# A nanobody against a betaproteobacterial toxin

The starting design is a nanobody (VHH) that sits against a helical face of its target, a toxin from Betaproteobacteria, using all three of its binding loops, CDR1 to CDR3. Every structure here is a model, and every effect on binding is computed from such models rather than measured.

The target, possibly one domain of the toxin: MSRVRLRPQAELDILEIWTYIAEDNFAAADRWVDALNDSFALWATQPALGRPRDEVDAGLRSLAFGRYVVFYETLADGIDVIRVLHGSRDVDQAFNR

The starting nanobody: QVQLQESGGGLVQPGGSLRLSCAASGFTISDYAMSWVRQAPGEGREWVSSIAGRDGKTWYADSVKGRFTIARDNVKNTLYLLMDSLKSDDTAVYYCAKSIVPGRISNIDYWGQGTQVTVSS

The predicted pose of the binder on its target:
Amino acid sequence: MSRVRLRPQAELDILEIWTYIAEDNFAAADRWVDALNDSFALWATQPALGRPRDEVDAGLRSLAFGRYVVFYETLADGIDVIRVLHGSRDVDQAFNR
Amino acid sequence: QVQLQESGGGLVQPGGSLRLSCAASGFTISDYAMSWVRQAPGEGREWVSSIAGRDGKTWYADSVKGRFTIARDNVKNTLYLLMDSLKSDDTAVYYCAKSIVPGRISNIDYWGQGTQVTVSS
């Protein structure tokens, strides 16, 4: 089975987004997390699918997920999810650039 | 090695109180969402409460709001559940868990062994 690893900051990112959605609608927040996890599983089977983002950090890739952007690195057998950011966020600031 | 060790369960009368503890090792609890989950005899697991983030934001299942309080001590790396106004329906094995989001049993990485809480008259 292809591997999905989440960095601690990615877990916190997901929790923050879940919390934001859940303030209005718990069911929507849960559906969002389920869909995100399904996407992670799919992407782990094709780790090179994402757009290279070497301008941010060497080896970084990104994929869109609705209005969010998921940043990850490839593993030999899957993906290592680094951050999950709203598409309007300043990427340089989020990666301390 | 990640380990979670629950304690503090026991037999209590309805209306009584208990404090559950969960000593964590192998990771820093303030970096994650930490949860209490319970399982009554013959039933599935039920999420009870979570605490997460630097500011220690908390969430509760409707069935326990106003009666239970989740807390953590980041120096001792220990999670707590303060249970007041206990009812017979609260009888269950209570598990400490490391989770990604509140209310999501499927996102739990690690479980403790559980501690039994029995509420009977």

Numbering runs sequentially along each chain, not by an antibody scheme. Residues belong to the nanobody unless assigned to the target.

The centre of the interface is hydrophobic. Ala52 and Pro102 lie against target Leu15, while Trp59, Val101 and Pro102 gather around target Trp18. Charge surrounds this patch: Lys57 pairs with target Glu23, and Arg104 with target Asp30 and Asp34. Tyr32 rests on target Glu11, which also has the like-charged Asp109 nearby.

## Design 1: Ala52→Leu + Trp59→Ile

Both mutations fall in CDR2, where Ala52 touches target Leu15 and Trp59 covers target Trp18 and Thr19. The design is predicted to bind worse than the start, which remains the working design. No reliable pose emerges. Leucine may crowd a tight space, or isoleucine may fail to replace the broad indole ring.

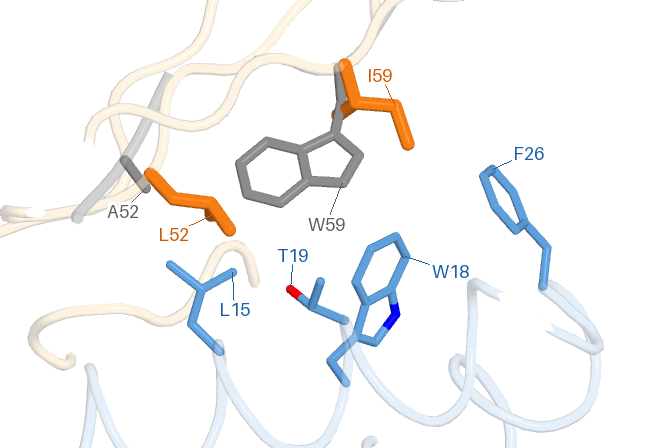
Ala52→Leu + Trp59→Ile laid onto the earlier pose, with old side chains gray, new ones orange, and target Leu15, Trp18, Thr19 and Phe26 blue. Only one of the repeated predictions is pictured each time, with dashes for its possible hydrogen bonds; the description keeps to bonds found in a majority of the models.

## Design 2: Lys57→Tyr + Arg104→Met

Lys57 lies along target Thr19 and pairs with target Glu23, and Arg104 forms salt bridges with target Asp30 and Asp34. Predicted binding is worse, and neither mutation is kept. The nanobody's placement becomes uncertain. Removing positive charges that face target carboxylates is a plausible cause, though each mutation's share is unknown.

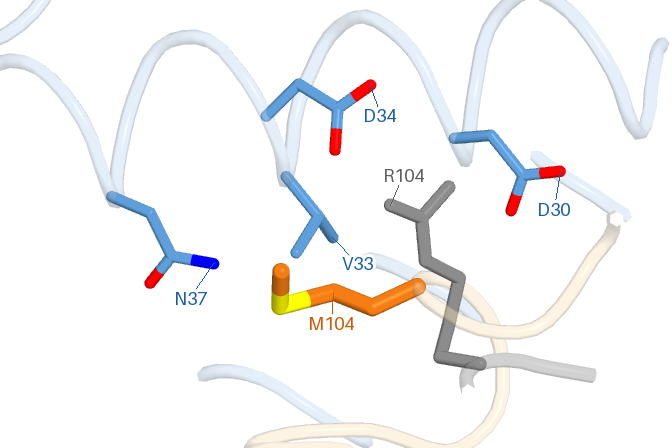
Arg104→Met beside target Asp30, Val33, Asp34 and Asn37.

## Design 3: Ser99→Ala + Ser106→Lys

Neither of these CDR3 serines has a lasting contact with the target. The pair is predicted to bind better and becomes the working design. Lys106 forms a salt bridge with target Asp34, while Ala99 stays out of contact. Arg104 fits less closely against target Asp30 but keeps its salt bridges. Extra positive charge at this acidic patch probably helps, although Ala99 could contribute through the shape of the loop.

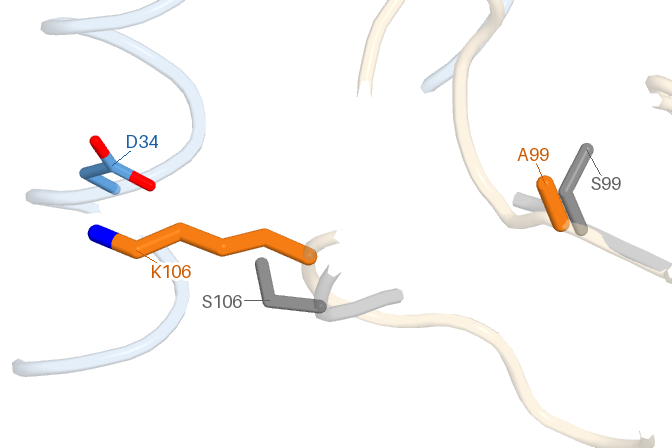
Ser99→Ala + Ser106→Lys with target Asp34.

## Design 4: Arg104→Leu

Besides pairing with target Asp30 and Asp34, Arg104 donates a hydrogen bond to the backbone of the former. With leucine, the nanobody is predicted to bind far worse, so arginine stays. The model finds no dependable pose. This lone mutation shows that the position matters, most likely because leucine offers the acidic patch neither charge nor side-chain hydrogen bonds.

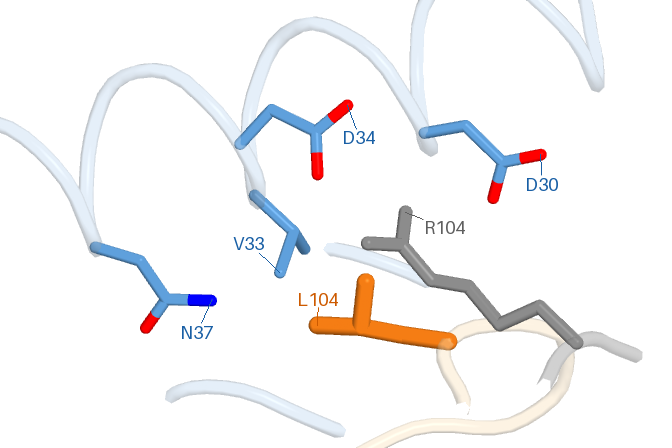
Arg104→Leu near target Asp30, Val33, Asp34 and Asn37.

## Design 5: Arg54→Ile + Ile100→Leu

Arg54 in CDR2 has no regular partner on the target, and Ile100 in CDR3 rests on target Ile14. The prediction is for worse binding, and the working design stands. The nanobody shifts: Ile54 meets target Pro8 and Glu11, while Leu100 only grazes target Asp30. Trp59 loses a contact with target Phe26, as does Val101 with target Val33. The new packing apparently fails to repay what the move costs.

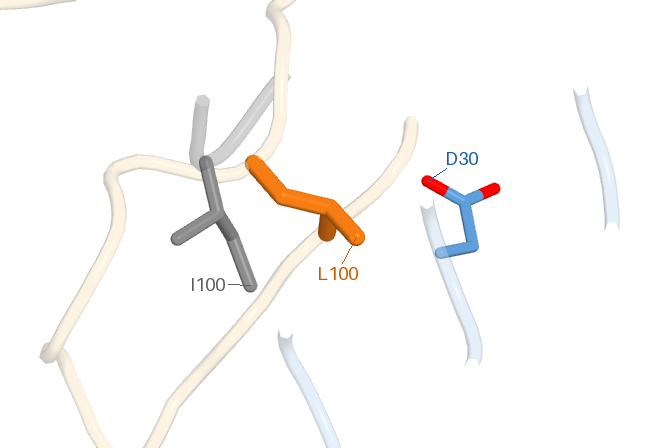
Ile100→Leu near target Asp30, with the old nanobody laid onto the new pose.

## Design 6: Asp31→Pro + Asn107→Pro

Asp31 in CDR1 brushes target Leu12, and Asn107 in CDR3 hydrogen-bonds to target Asn37. This design is predicted to bind far worse and is dropped. Its pose is unresolved. Proline restricts the backbone and cannot reproduce the asparagine's hydrogen bond, so a distorted loop or the missing polar contact may be responsible.

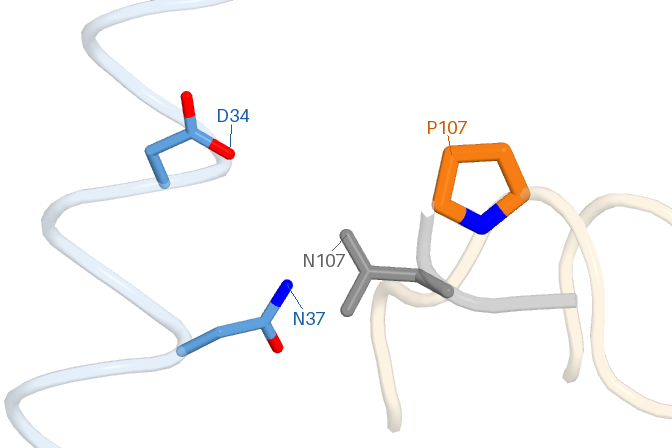
Asn107→Pro overlaid on the earlier pose, with target Asp34 and Asn37.

## Design 7: Gly53→Tyr + Lys57→Leu

Gly53 lightly touches target Leu15, and Lys57 now only skims target Thr19 and Glu23. Computed binding is far worse, leaving the working design unchanged. No convincing arrangement is found. Such faint contacts explain little, but CDR2 may need the small size or backbone freedom of glycine.

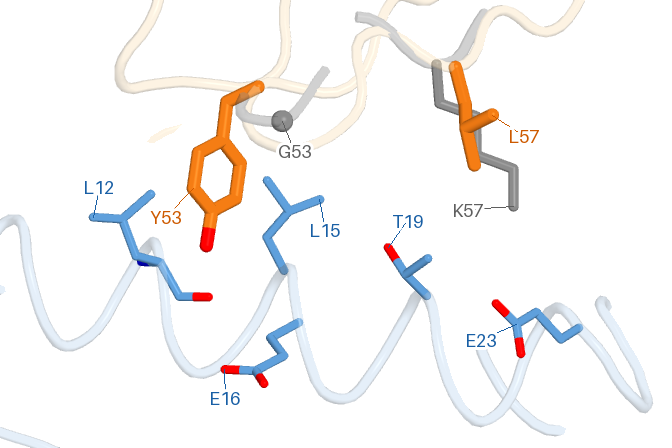
Gly53→Tyr + Lys57→Leu on the earlier pose, with target Leu12, Leu15, Glu16, Thr19 and Glu23.

## Design 8: Asp31→Lys + Arg104→Ile

Asp31 is just within reach of target Leu12, whereas Arg104 engages target Asp30 and Asp34. The variant is predicted to bind far worse and is set aside. It cannot be placed reliably. As in design 4, a hydrocarbon replaces the arginine facing the acidic patch, which could suffice to explain the loss. The effect of Lys31 cannot be separated out.

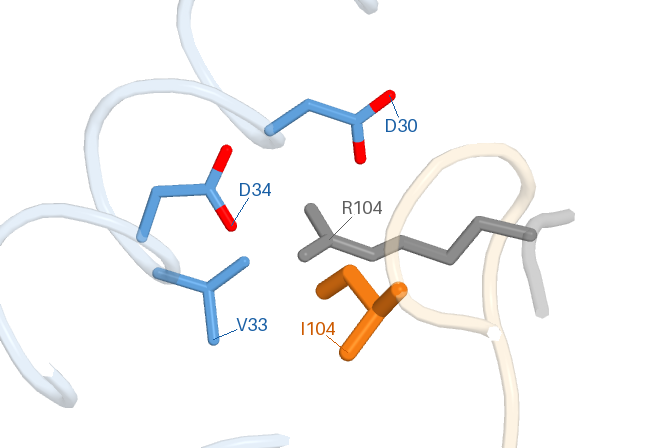
Arg104→Ile superposed on the earlier pose, with target Asp30, Val33 and Asp34.

## Design 9: Lys106→Asn + Asp109→Ser

Lys106 pairs with target Asp34, while Asp109 holds its negative charge near target Glu11. Binding is predicted to be worse, so both residues stay. Asn106 and Ser109 make only glancing contact with those same partners, and Arg104 settles back against target Asp30. Losing the salt bridge seems to cost more than relieving the repulsion returns, in keeping with design 3.

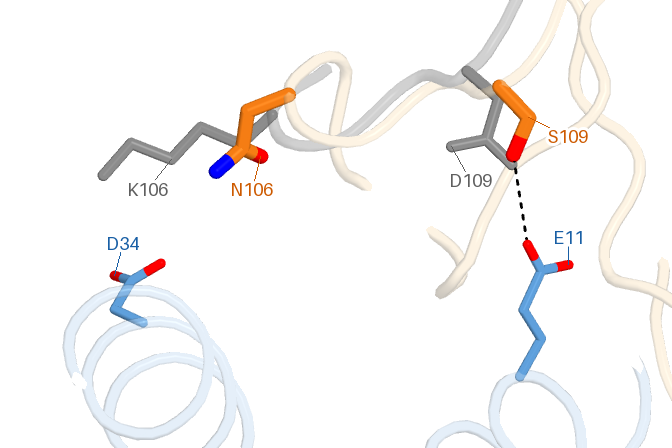
Lys106→Asn + Asp109→Ser with target Glu11 and Asp34.

## Design 10: Asp31→Asn + Lys98→Gly

Asp31 has only its marginal contact with target Leu12, but Lys98, at the base of CDR3, forms a salt bridge with target Glu11. The pair is predicted to bind worse and is not carried forward. There is no trustworthy pose to inspect. Glycine removes a countercharge and may loosen the loop, though the milder change at position 31 could also contribute.

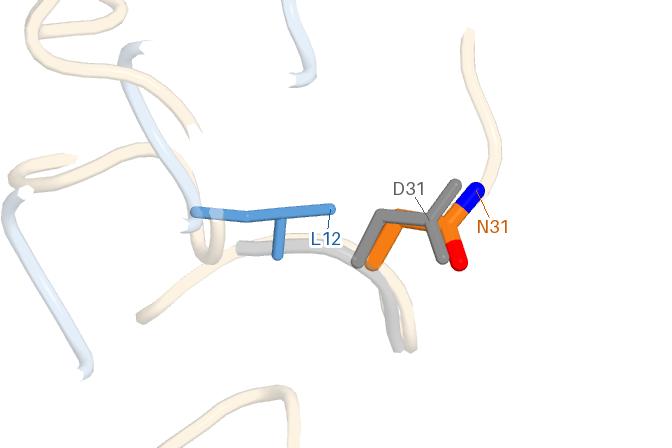
Asp31→Asn laid onto the earlier pose beside target Leu12.

## Design 11: Tyr32→Trp + Asp109→Lys

Both positions border target Glu11, with Tyr32 lying against it and Asp109 close by. Predicted binding is far worse, and the working design is retained. The binding geometry is left uncertain. Charge alone would seem to favor lysine near a glutamate, so perhaps tryptophan is too bulky, or Lys109 unsettles a CDR3 already rich in positive charge.

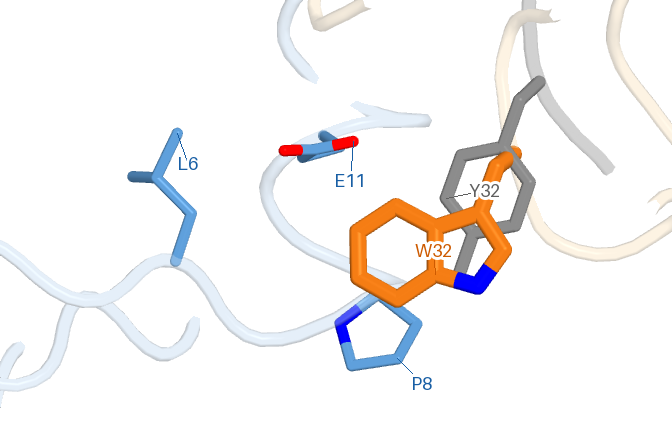
Tyr32→Trp with target Leu6, Pro8 and Glu11.

## Design 12: Ile100→Arg

Ile100 makes a hydrophobic contact with target Ile14. With arginine, the nanobody is predicted to bind better, and this becomes the working design. Arg100 lies against target Leu6 and Ile14, forms a salt bridge with target Glu11 and hydrogen-bonds to target Asn37. Its aliphatic stem and charged tip appear to suit this mixed surface.

Other contacts rearrange. Lys98 gives up target Glu11, Asn107 gives up target Asn37, and Lys57 returns to target Thr19. Asp109 is no longer close to target Glu11, which may also help.

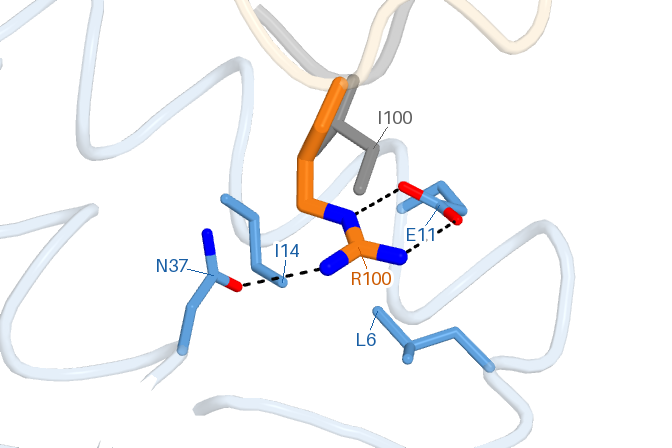
Ile100→Arg among target Leu6, Glu11, Ile14 and Asn37.

## Design 13: Arg54→Leu + Thr58→Ala

In the current working design, Arg54 hydrogen-bonds to target Gln9 and leans on target Leu12. Thr58 has no consistent contact. The mutant is predicted to bind far worse and is discarded. It yields no well-defined complex. Leucine cannot supply the arginine's hydrogen bond, and alanine may support the strand beside the loop less well than threonine.

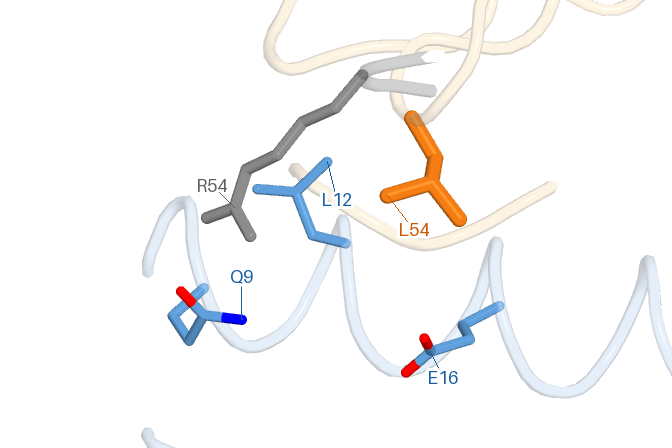
Arg54→Leu on the earlier pose, with target Gln9, Leu12 and Glu16.

## Design 14: Ser30→Phe + Arg100→Asn

Ser30 scarcely reaches target Leu12, while Arg100 spans target Leu6, Glu11, Ile14 and Asn37. The prediction is for far worse binding, and neither mutation is adopted. No pose is secure. Short, neutral and polar, asparagine probably provides neither the salt bridge nor the hydrophobic cover, and the bulky Phe30 may add its own penalty.

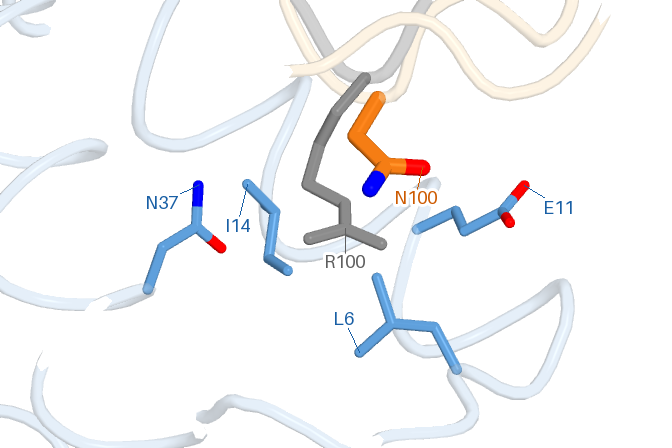
Arg100→Asn with target Leu6, Glu11, Ile14 and Asn37.

## Design 15: Ala33→Leu + Arg100→Leu

Ala33 in CDR1 makes slight contact with target Leu15, and Arg100 still engages target Leu6, Glu11, Ile14 and Asn37. The combination is predicted to bind better and becomes the working design. Leu33 fits against target Leu15, and Leu100 against target Glu11 and Ile14. Lys98 recovers its salt bridge with target Glu11, and Tyr32 gains target Pro8. Trp59 trades target Trp18 and Phe26 for target Leu15, and Val101 leaves target Val33.

Fuller burial of target Leu15 is a likely benefit, with Lys98 standing in for the arginine's charge. Leu100 also appears in design 5, where predicted binding falls, so its value may depend on context, and neither leucine can take sole credit.

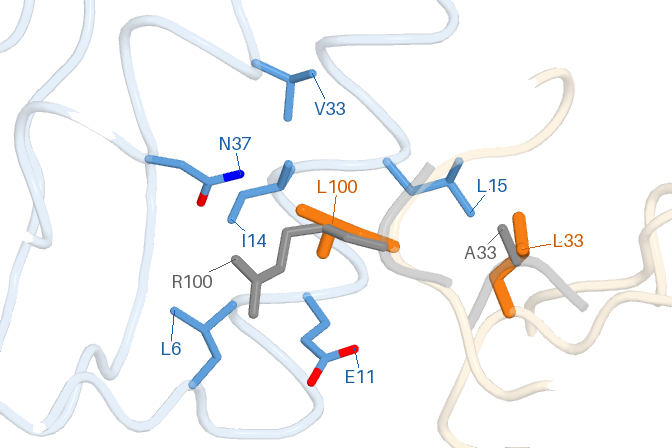
Ala33→Leu + Arg100→Leu with target Leu6, Glu11, Ile14, Leu15, Val33 and Asn37.

## Design 16: Val101→Trp + Pro102→Phe

Val101 and Pro102 both sit against target Trp18. With aromatic residues here, the nanobody is predicted to bind far worse, so the compact pair stays. The model cannot settle on a placement. The large rings probably overfill the space, and losing proline may also change the turn of CDR3.

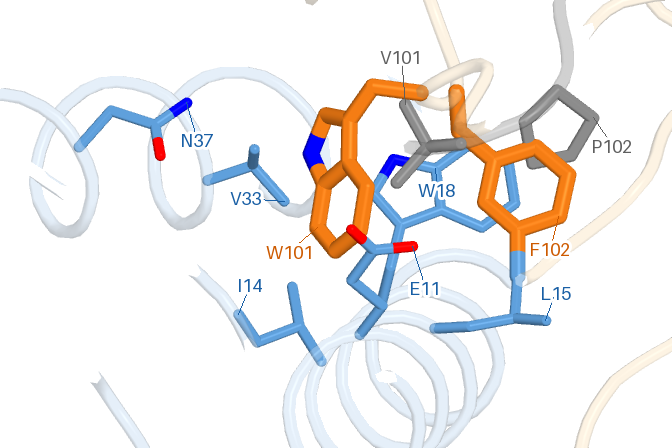
Val101→Trp + Pro102→Phe with target Glu11, Ile14, Leu15, Trp18, Val33 and Asn37.

## Design 17: Tyr32→Arg + Arg104→His

Tyr32 covers target Pro8 and Glu11. Arg104 pairs with target Asp30 and Asp34, also lying against the former and hydrogen-bonding to its backbone. The design is predicted to bind worse and is not kept.

Arg32 retains target Pro8 and forms a salt bridge with target Glu11. His104 touches both target aspartates and hydrogen-bonds to target Asp34, but forms no salt bridge. Val101 regains target Val33, and Asn107 hydrogen-bonds to target Asp34 and Asn37. These gains apparently do not offset the loss of charge at position 104, of the ring at position 32, or of both.

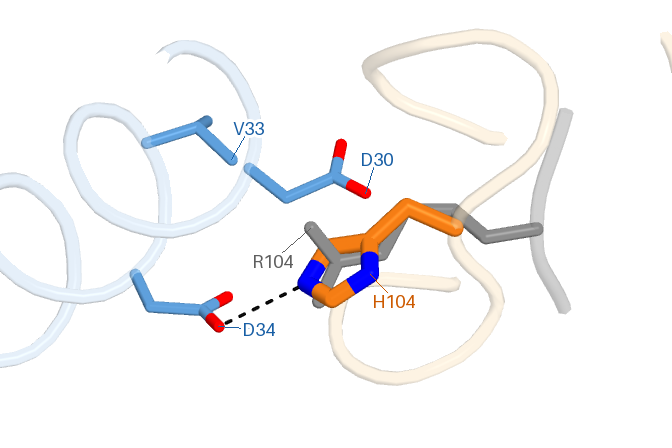
Arg104→His beside target Asp30, Val33 and Asp34.

## What the target wants from a binder

Design 15 is the best overall and is predicted to bind far better than the start, with a confidently modelled interface. It differs from the start by Ala33→Leu + Ser99→Ala + Ile100→Leu + Ser106→Lys.

Its sequence: QVQLQESGGGLVQPGGSLRLSCAASGFTISDYLMSWVRQAPGEGREWVSSIAGRDGKTWYADSVKGRFTIARDNVKNTLYLLMDSLKSDDTAVYYCAKALVPGRIKNIDYWGQGTQVTVSS

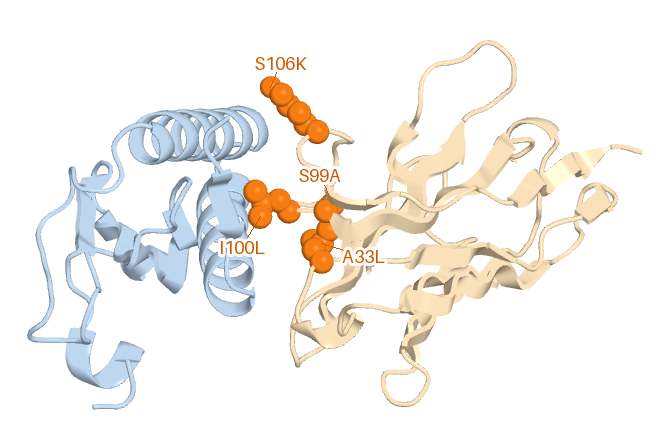
The whole final complex, with the target pale blue, the nanobody pale orange and the side chains that differ from the start as orange spheres.

The predictions favor a closely fitted hydrophobic centre. Leu33 and Trp59 cover target Leu15, the compact Val101 and Pro102 meet target Trp18, and Tyr32 extends the packing to target Pro8 and Glu11. Position 100 does best with enough aliphatic surface to cover target Ile14: arginine improves on isoleucine, and leucine does better still when accompanied by Leu33.

Around that centre, they favor positive charge opposite the target's carboxylates. Arg104 at target Asp30 and Asp34 has the most direct support, and Lys106 reinforces the same patch. Target Glu11 can take its countercharge from either Lys98 or Arg100.

The clearest change to avoid is a hydrophobic replacement for Arg104. On the weaker evidence of paired mutations, the predictions also disfavor large aromatics at positions 53, 101 and 102, prolines at 31 and 107, a short polar residue at 100, and hydrophobic replacements for Arg54 or Lys57. Added bulk fares best as a modest step where the existing side chain falls just short of a hydrophobic partner, as at position 33.